# A nanobody against a hydrogenase maturation protease

The target was a hydrogenase maturation protease from Bacilli, or possibly one domain of it.

Target sequence: MKCQITETGYLQIPSEIAQRYFATGAVIAILDEHDLLIMPVNYVGAGGLILKYRNAKGDRSVLVSELLPDDVDYGPRTVEWDENALALRIPLYVK

Starting nanobody: QVQLQESGGGLVQAGGSLRLSCTVSGRTFDNSLVGWFRQAAGKGREFVAAMLGPIDITYHTDSVKGRFTISKDSAKNTMYLQMNSLKPEDTAVYYCAHTARPTSIRTVSSYDNWGQGTQVTVSS

A model of the two together, with the target as the first chain:
Amino acid sequence: MKCQITETGYLQIPSEIAQRYFATGAVIAILDEHDLLIMPVNYVGAGGLILKYRNAKGDRSVLVSELLPDDVDYGPRTVEWDENALALRIPLYVK
Amino acid sequence: QVQLQESGGGLVQAGGSLRLSCTVSGRTFDNSLVGWFRQAAGKGREFVAAMLGPIDITYHTDSVKGRFTISKDSAKNTMYLQMNSLKPEDTAVYYCAHTARPTSIRTVSSYDNWGQGTQVTVSS
Repeated sequence: MKCQITETGYLQIPSEIAQRYFATGAVIAILDEHDLLIMPVNYVGAGGLILKYRNAKGDRSVLVSELLPDDVDYGPRTVEWDENALALRIPLYVK
Repeated sequence: QVQLQESGGGLVQAGGSLRLSCTVSGRTFDNSLVGWFRQAAGKGREFVAAMLGPIDITYHTDSVKGRFTISKDSAKNTMYLQMNSLKPEDTAVYYCAHTARPTSIRTVSSYDNWGQGTQVTVSS
């Protein structure tokens, strides 16, 4: 599975991932060491975010720039669903 | 304001168990990251375990996985750290920490509120 980190600090989530894991569109975004975790939740509380629609296909995005360390490059990320964290895991440092 | 108070520290023999408590006042655990850090003499504070509400997902540092368990009692606004199979290297001051604006699980600077600490000493 692949996601994109844009130059402007957005995480782009393809529709296939968004439909499978993020039906509500409400998430918590948090760092775990060198990974960004996106955890689906039933409602947005303090610190929560809403995924925005990018197109009619259902591609989604969320601004994560405030979470990203300054040295994180933009570009594609190979992501996985982490069953223990109940979150999409996005490695921030890749080659 | 959020206030945290730890209890349950003490002296225990290697292989023993302790349960630390952290009572949180001022706010509930909803959408909060609550964690345990420890500081051994001459070292910085290091991450031990955390719980992220409302789903109650837990995180543990590798050296304590299988030995330490973080839990909560929401009716008492209390978080616990059950420490089993204690080793002398677990000797430290243990701090409870909290943030209502979670950004990073394992980073000291991401937690806004801290308890005063409770000493855990594990003798051989």

Numbering runs sequentially along each chain, without an antibody scheme. All structures and binding changes were computed, and none was measured in the laboratory.

The site comprised the target's strand from Ile28 to Asp32, strand residues Leu37, Met39 and Leu86, helical Leu67, and adjoining loops. In the binder's CDR2, Leu52, Ile55 and Ile57 gathered on target Met39, while Tyr59 lay against target Leu37. In CDR3, Thr103 and Ile105 formed backbone hydrogen bonds with target Leu31, and Arg106 made salt bridges with target Asp32 and Glu33.

Each round modified the working design, meaning the best so far.

## Round 1: N31F/G53I/I57K/I105P

N31F/G53I/I57K/I105P was predicted to come out far behind the starting design. No reliable complex emerged. Binder Ile105 had hydrogen-bonded to target Leu31, and proline lacks a backbone NH to donate. Lys57 also brought charge to a position that had rested on target Met39, Ala85 and Leu86. Either could have hurt, as could the added bulk at binder positions 31 and 53.

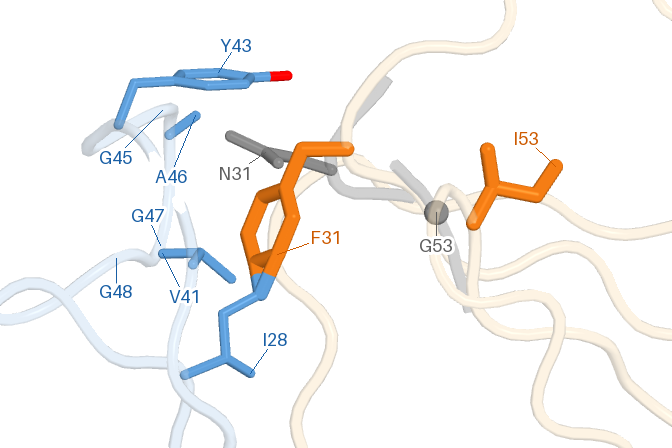
N31F and G53I near target Ile28, Val41 and Tyr43, with old side chains gray, new ones orange and target residues blue. In every panel, a dashed line is a polar contact in that particular model; the text goes by what most predictions agree on, which may be fewer bonds.

## Round 2: A100F/S104K

The A100F/S104K variant, set against the working design, was a much weaker predicted binder. In CDR3, Phe100 only grazed target Ala46 and Gly47, while Lys104 leaned on target Leu31 and Leu67, reaching further than serine had. A charge beside leucines, or a ring short of room, may have outweighed the added contact.

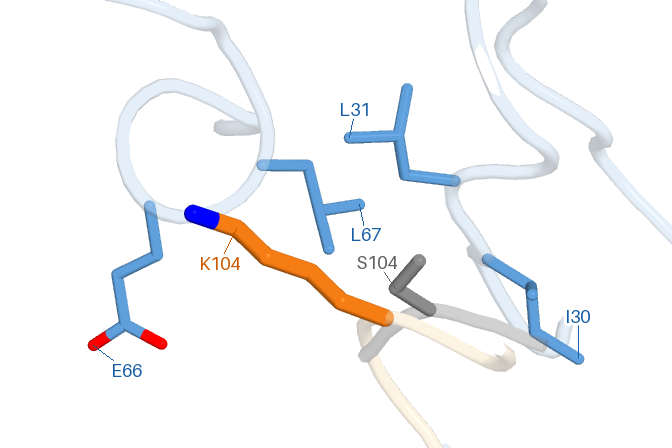
S104K with target Ile30, Leu31, Glu66 and Leu67.

## Round 3: L33I/P102E

Relative to the working design, L33I/P102E seemed in the model to strongly disfavor complex formation. The binder could not be placed with confidence. Its Leu33 and Pro102 had both brushed target Ile30. Glutamate may have suited that nonpolar surface poorly, and removing proline may have loosened CDR3.

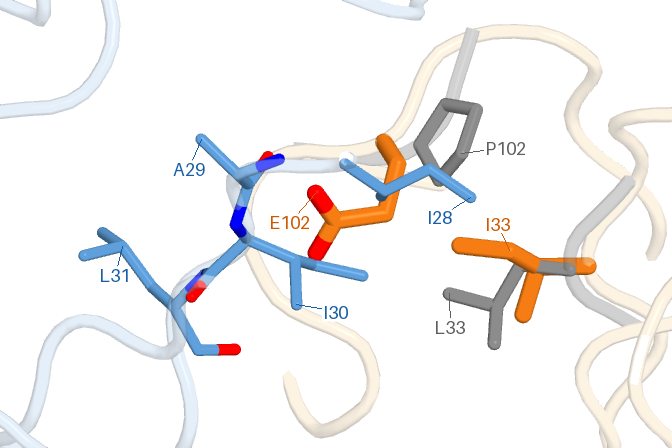
P102E and L33I, laid onto the earlier design's pose, with target Ile28 to Leu31.

## Round 4: P54Y/T103V

P54Y/T103V rendered the binder less potent in the prediction. Its Tyr54 settled against target Ile28, which proline had scarcely reached. Val103 kept threonine's backbone bond to target Leu31 and its contact with Leu67. These contacts did not explain the loss.

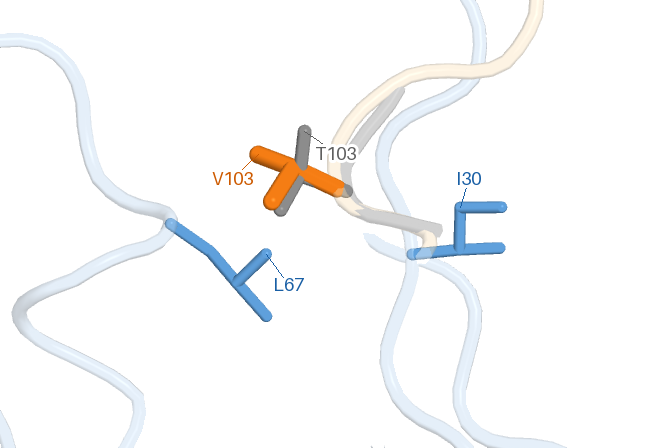
T103V with target Ile30 and Leu67.

## Round 5: Y59R/T103I

With Y59R/T103I, the binder was expected to bind far worse. The model gave no dependable arrangement. Binder Tyr59 had covered target Leu37, and a flexible, charged arginine may have been a poor substitute for the ring. The effect of isoleucine at binder position 103, beside target Leu67, could not be separated out.

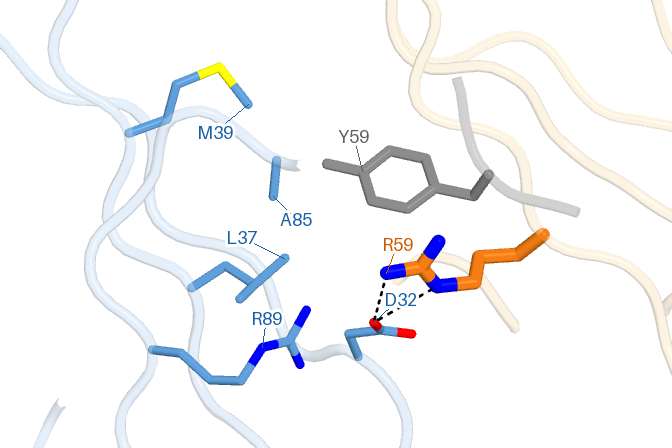
Y59R with target Asp32, Leu37, Met39, Ala85 and Arg89.

## Round 6: I55L/R106Y

I55L/R106Y: a much worse predicted binder. Its position on the target became uncertain. Tyrosine could not reproduce the salt bridges from binder Arg106 to target Asp32 and Glu33, a plausible cause, although Leu55 also changed the shape presented to target Met39.

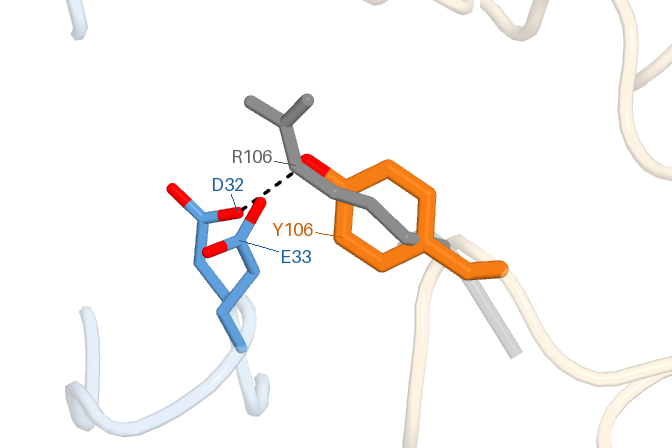
R106Y with target Asp32 and Glu33.

## Round 7: T103S/R106L

T103S/R106L came out far behind the working design in the calculation. Again no convincing complex formed. Binder Ser103 lacked the methyl group of threonine, which had lain against target Leu67, and Leu106 offered no charge to the target's acidic pair.

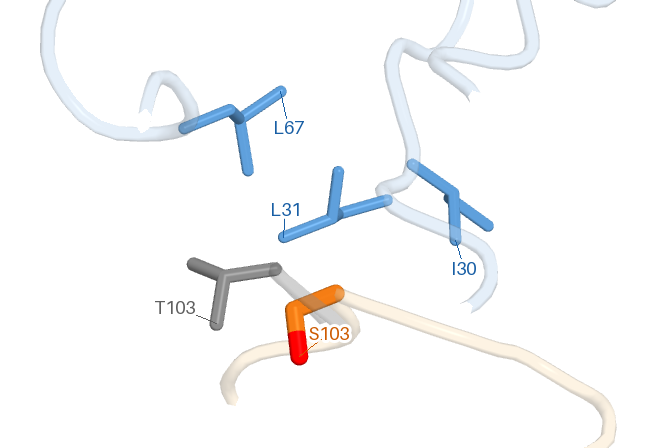
T103S with target Ile30, Leu31 and Leu67.

## Round 8: N31Q/R106L

The N31Q/R106L variant was modelled as a much weaker binder than the working design. Its placement was unresolved. Glutamine lengthened a CDR1 residue that had skimmed target Val44 to Ala46. Three heavy losses now shared the removal of binder Arg106, suggesting that its charge mattered, though it was never swapped alone.

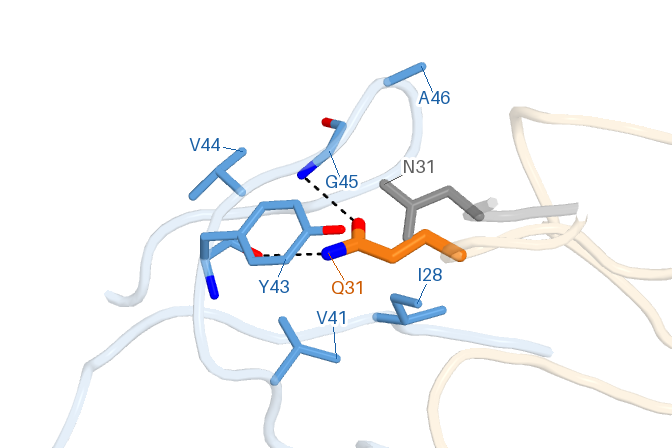
N31Q with target Ile28, Val41 and Tyr43 to Ala46.

## Round 9: S104D/I105F

Relative to the working design, S104D/I105F appeared to strongly disfavor the computed complex. No trustworthy geometry resulted. Binder Ile105 had fitted against target Ile30 and Asp32, where phenylalanine may have been too large. Asp104 also put a charge where serine had lightly touched target Ile30 and Leu31.

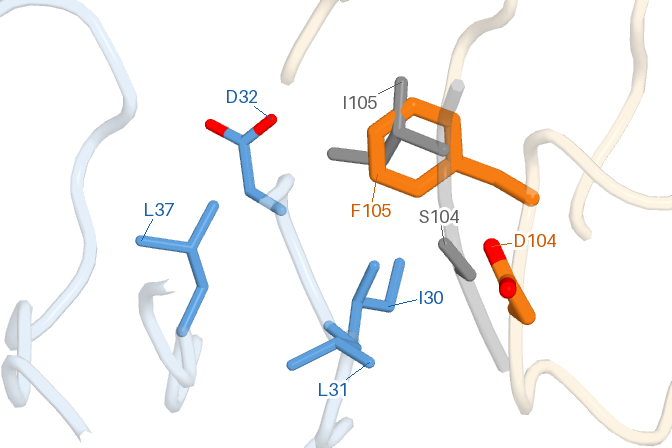
I105F and S104D with target Ile30, Leu31, Asp32 and Leu37.

## Round 10: L52V/A100S

L52V/A100S rendered the binder more potent by prediction, and the variant became the working design. Val52 retained leucine's contact with target Met39, and Ser100 just reached target Ala46 and Gly47. New packing appeared elsewhere: binder Asn31 on target Ile28, binder Leu33 on target Ile30, and binder Pro54 on target Val41. The shorter valine may have let the loops settle closer, but neither swap was tested alone.

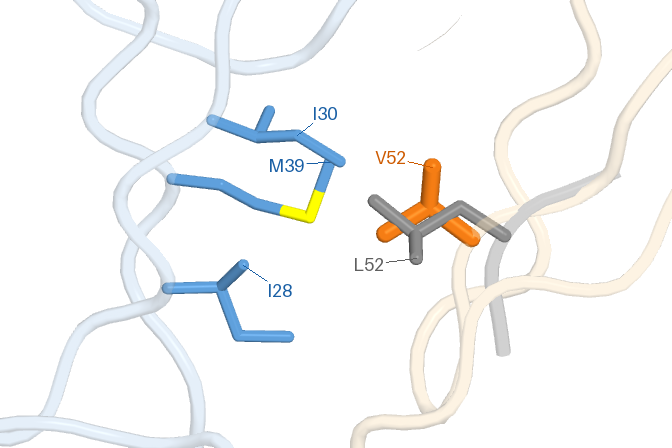
L52V with target Ile28, Ile30 and Met39.

## Round 11: I57T/T103I

With I57T/T103I, the binder was expected to bind better, and both swaps were kept. Thr57 gave up target Met39 but stayed on Ala85 and Leu86, and binder Tyr59 gained contact with target Ala85. Ile103 preserved the backbone bond to target Leu31, without steady packing on Leu67 in this model. Binder Asn31 slipped off target Ile28 and Gly45.

The contacts did not readily explain the gain. T103I had also featured in round 5, which cast suspicion on Y59R for that loss.

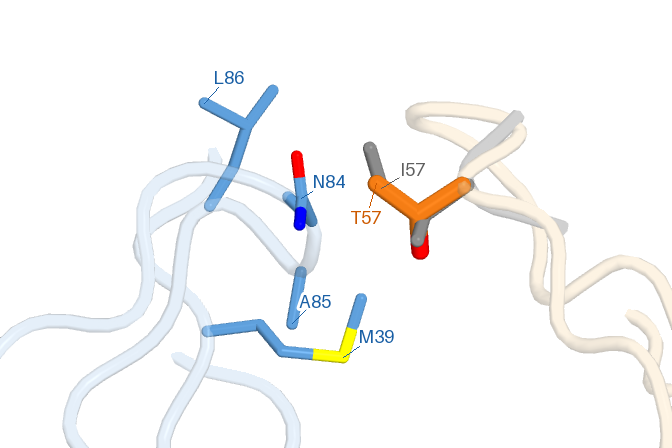
I57T with target Met39, Asn84, Ala85 and Leu86.

## Round 12: P54I/T107E

P54I/T107E: a worse predicted binder. Ile54 kept proline's contact with target Val41 and added Tyr43, while position 107 in CDR3 still made no lasting contact. Binder Asn31 gained hydrogen bonds to the backbone of target Gly45 and Ala46, but binder Tyr59 left target Ala85. As in round 4, losing proline's restraint on CDR2 may have cost more than the new packing returned.

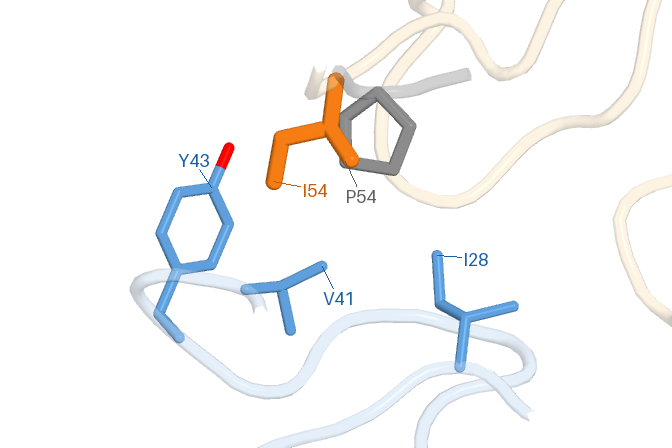
P54I with target Ile28, Val41 and Tyr43.

## Round 13: G53L/I55V/T107E/V108A

G53L/I55V/T107E/V108A was predicted to come out ahead of the working design, and all four swaps were carried forward. Val55 held target Met39 and added Leu86, so the smaller branched residue may have fitted better between them. Leu53, like glycine, only brushed target Ile28, and Glu107 and Ala108 had no stable contacts. Binder Asn31 regained target Ile28, while binder Pro54 lost target Val41. No single swap could be credited, but T107E was evidently tolerable.

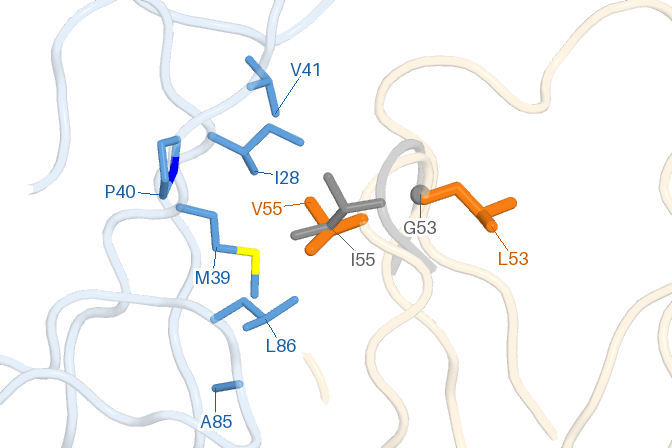
I55V and G53L with target Ile28, Met39, Val41 and Leu86.

## Round 14: L53Q/P54R/P102A/I105V

The L53Q/P54R/P102A/I105V variant, set against the working design, was a far weaker computed binder. Arg54 spread across target Ile28, Val41 and Tyr43 and hydrogen-bonded to the backbone of Tyr43 and Val44. However, Gln53 lost touch with the target, Ala102 only skimmed target Ile30 where proline had packed, and Val105 lost target Asp32.

Binder Asn31 and Leu33 also came off target Ile28 and Ile30. Despite some gains elsewhere, removing both prolines and shortening residue 105 may have loosened the fit along this strand.

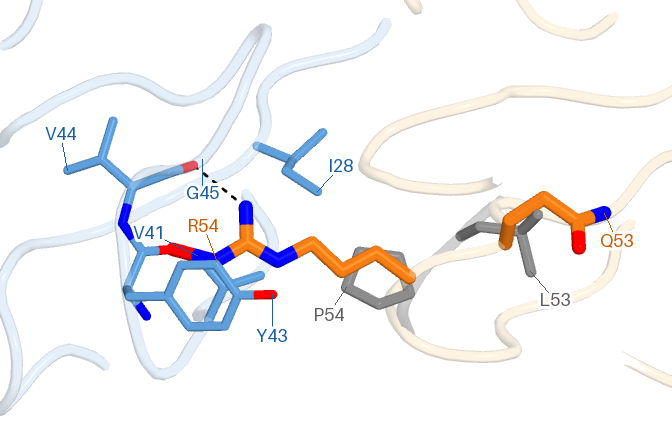
P54R and L53Q with target Ile28, Val41, Tyr43, Val44 and Gly45.

## Round 15: T57F/S100I

Relative to the working design, T57F/S100I seemed to strongly disfavor binding in the model. Binder Phe57 kept target Ala85 but lost Leu86, and Ile100 merely grazed target Ala46 and Gly47. Both positions may have had little room for bulk, consistent with round 2 for position 100.

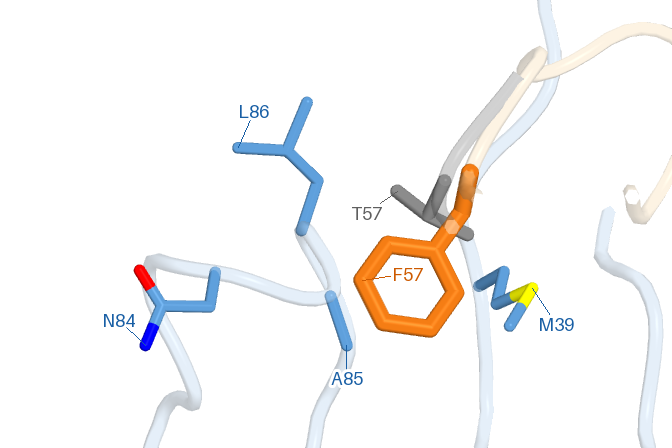
T57F with target Met39, Asn84, Ala85 and Leu86.

## Round 16: L53P/Y59P/I103V/I105V

L53P/Y59P/I103V/I105V rendered the binder far less potent in the prediction. No credible complex remained. Pro59 removed the ring that had rested on target Asp32 and Leu37, and either new proline could have distorted CDR2. The valines shortened CDR3 side chains that had met target Leu67, Ile30 and Asp32.

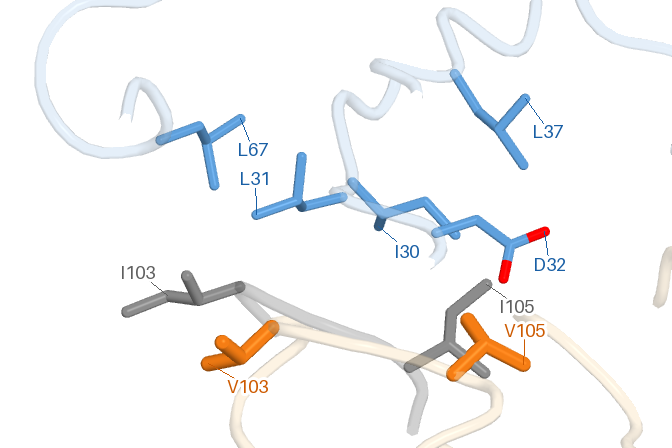
I105V and I103V with target Ile30, Leu31, Asp32, Leu37 and Leu67.

## Round 17: F29L/V52L/S100A/I103T

With F29L/V52L/S100A/I103T, the binder was expected to bind much worse. Three swaps restored starting residues, and position 29 in CDR1 had no steady contact before or after. Leu52 and Thr103 kept their predecessors' contacts, but Ala100 lost its light touch on target Ala46. Binder Asn31, Leu33 and Tyr59 lost target Ile28, Ile30 and Asp32, respectively. This partly reversed round 10, again suggesting that residues 52 and 100 influenced how their neighbors sat.

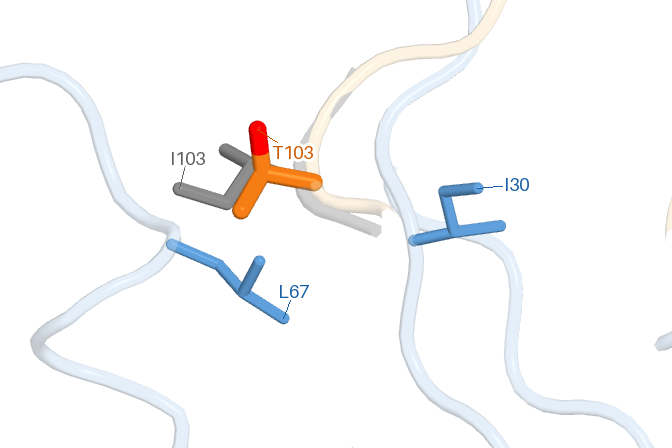
I103T with target Ile30 and Leu67.

## Round 18: V55G/T57I/S100A/I103T

V55G/T57I/S100A/I103T: a worse predicted binder. Gly55 surrendered valine's packing on target Met39 and Leu86. Ile57 recovered target Met39, Ala100 and Thr103 changed little in their contacts, and binder Asp30 gained packing and a hydrogen bond with target Tyr43. The missing valine was a plausible cause, although the three reversions could have contributed.

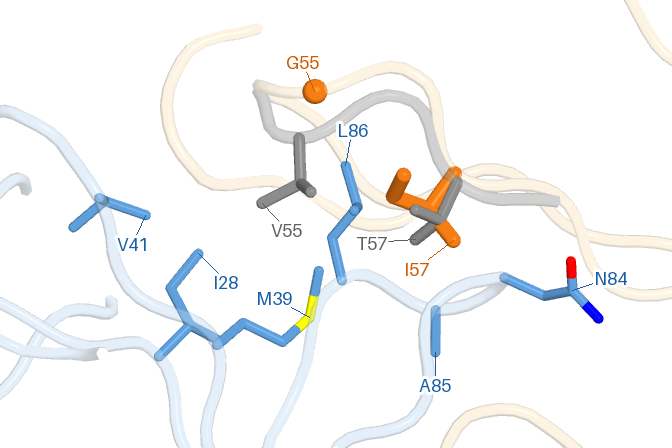
T57I and V55G with target Ile28, Met39, Val41, Ala85 and Leu86.

## The resulting design

The best design came from round 13 and carried L52V/G53L/I55V/I57T/A100S/T103I/T107E/V108A. It was predicted to bind far better than the starting nanobody, with a confidently modelled interface.

Final sequence: QVQLQESGGGLVQAGGSLRLSCTVSGRTFDNSLVGWFRQAAGKGREFVAAMVLPVDTTYHTDSVKGRFTISKDSAKNTMYLQMNSLKPEDTAVYYCAHTSRPISIREASSYDNWGQGTQVTVSS

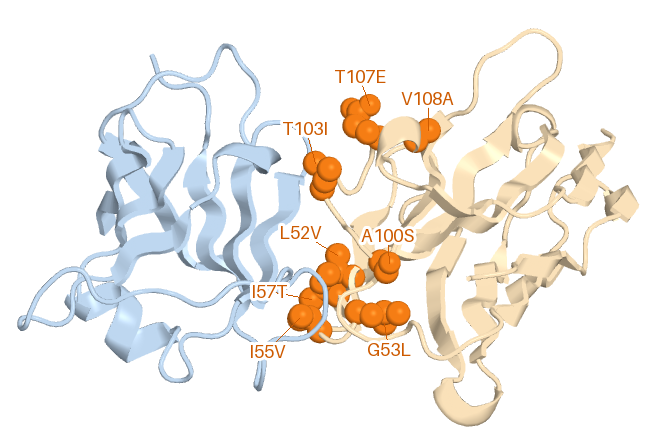
The final complex, with the target pale blue, the binder pale orange and the side chains that differ from the start as orange spheres.

## What this target wants from a binder

The predictions favored a CDR3 whose backbone paired with target Leu31 through positions 103 and 105. Isoleucine suited both, resting on target Leu67 from the former and on target Ile30 and Asp32 from the latter. Binder Pro102 packed on target Ile30, and Arg106 supplied a positive charge for target Asp32 and Glu33.

In CDR2, they favored compact branched residues: Val52 and Val55 on target Met39, Thr57 on target Ala85 and Leu86, and the aromatic Tyr59 alongside them on target Leu37 and Asp32. In CDR1, Leu33 covered target Ile30, while the small, polar Asn31 hydrogen-bonded to the backbone of target Gly45 and Ala46.

The predictions disfavored variants that replaced binder Arg106, Ile105, Tyr59 or the prolines at 54 and 102, added bulk at 100, placed a ring or charge at 57, or put charge at 104. Because swaps always came in groups, these preferences remained inferences. Larger side chains often added contacts without improving predicted binding, so fit appeared to matter more than reach.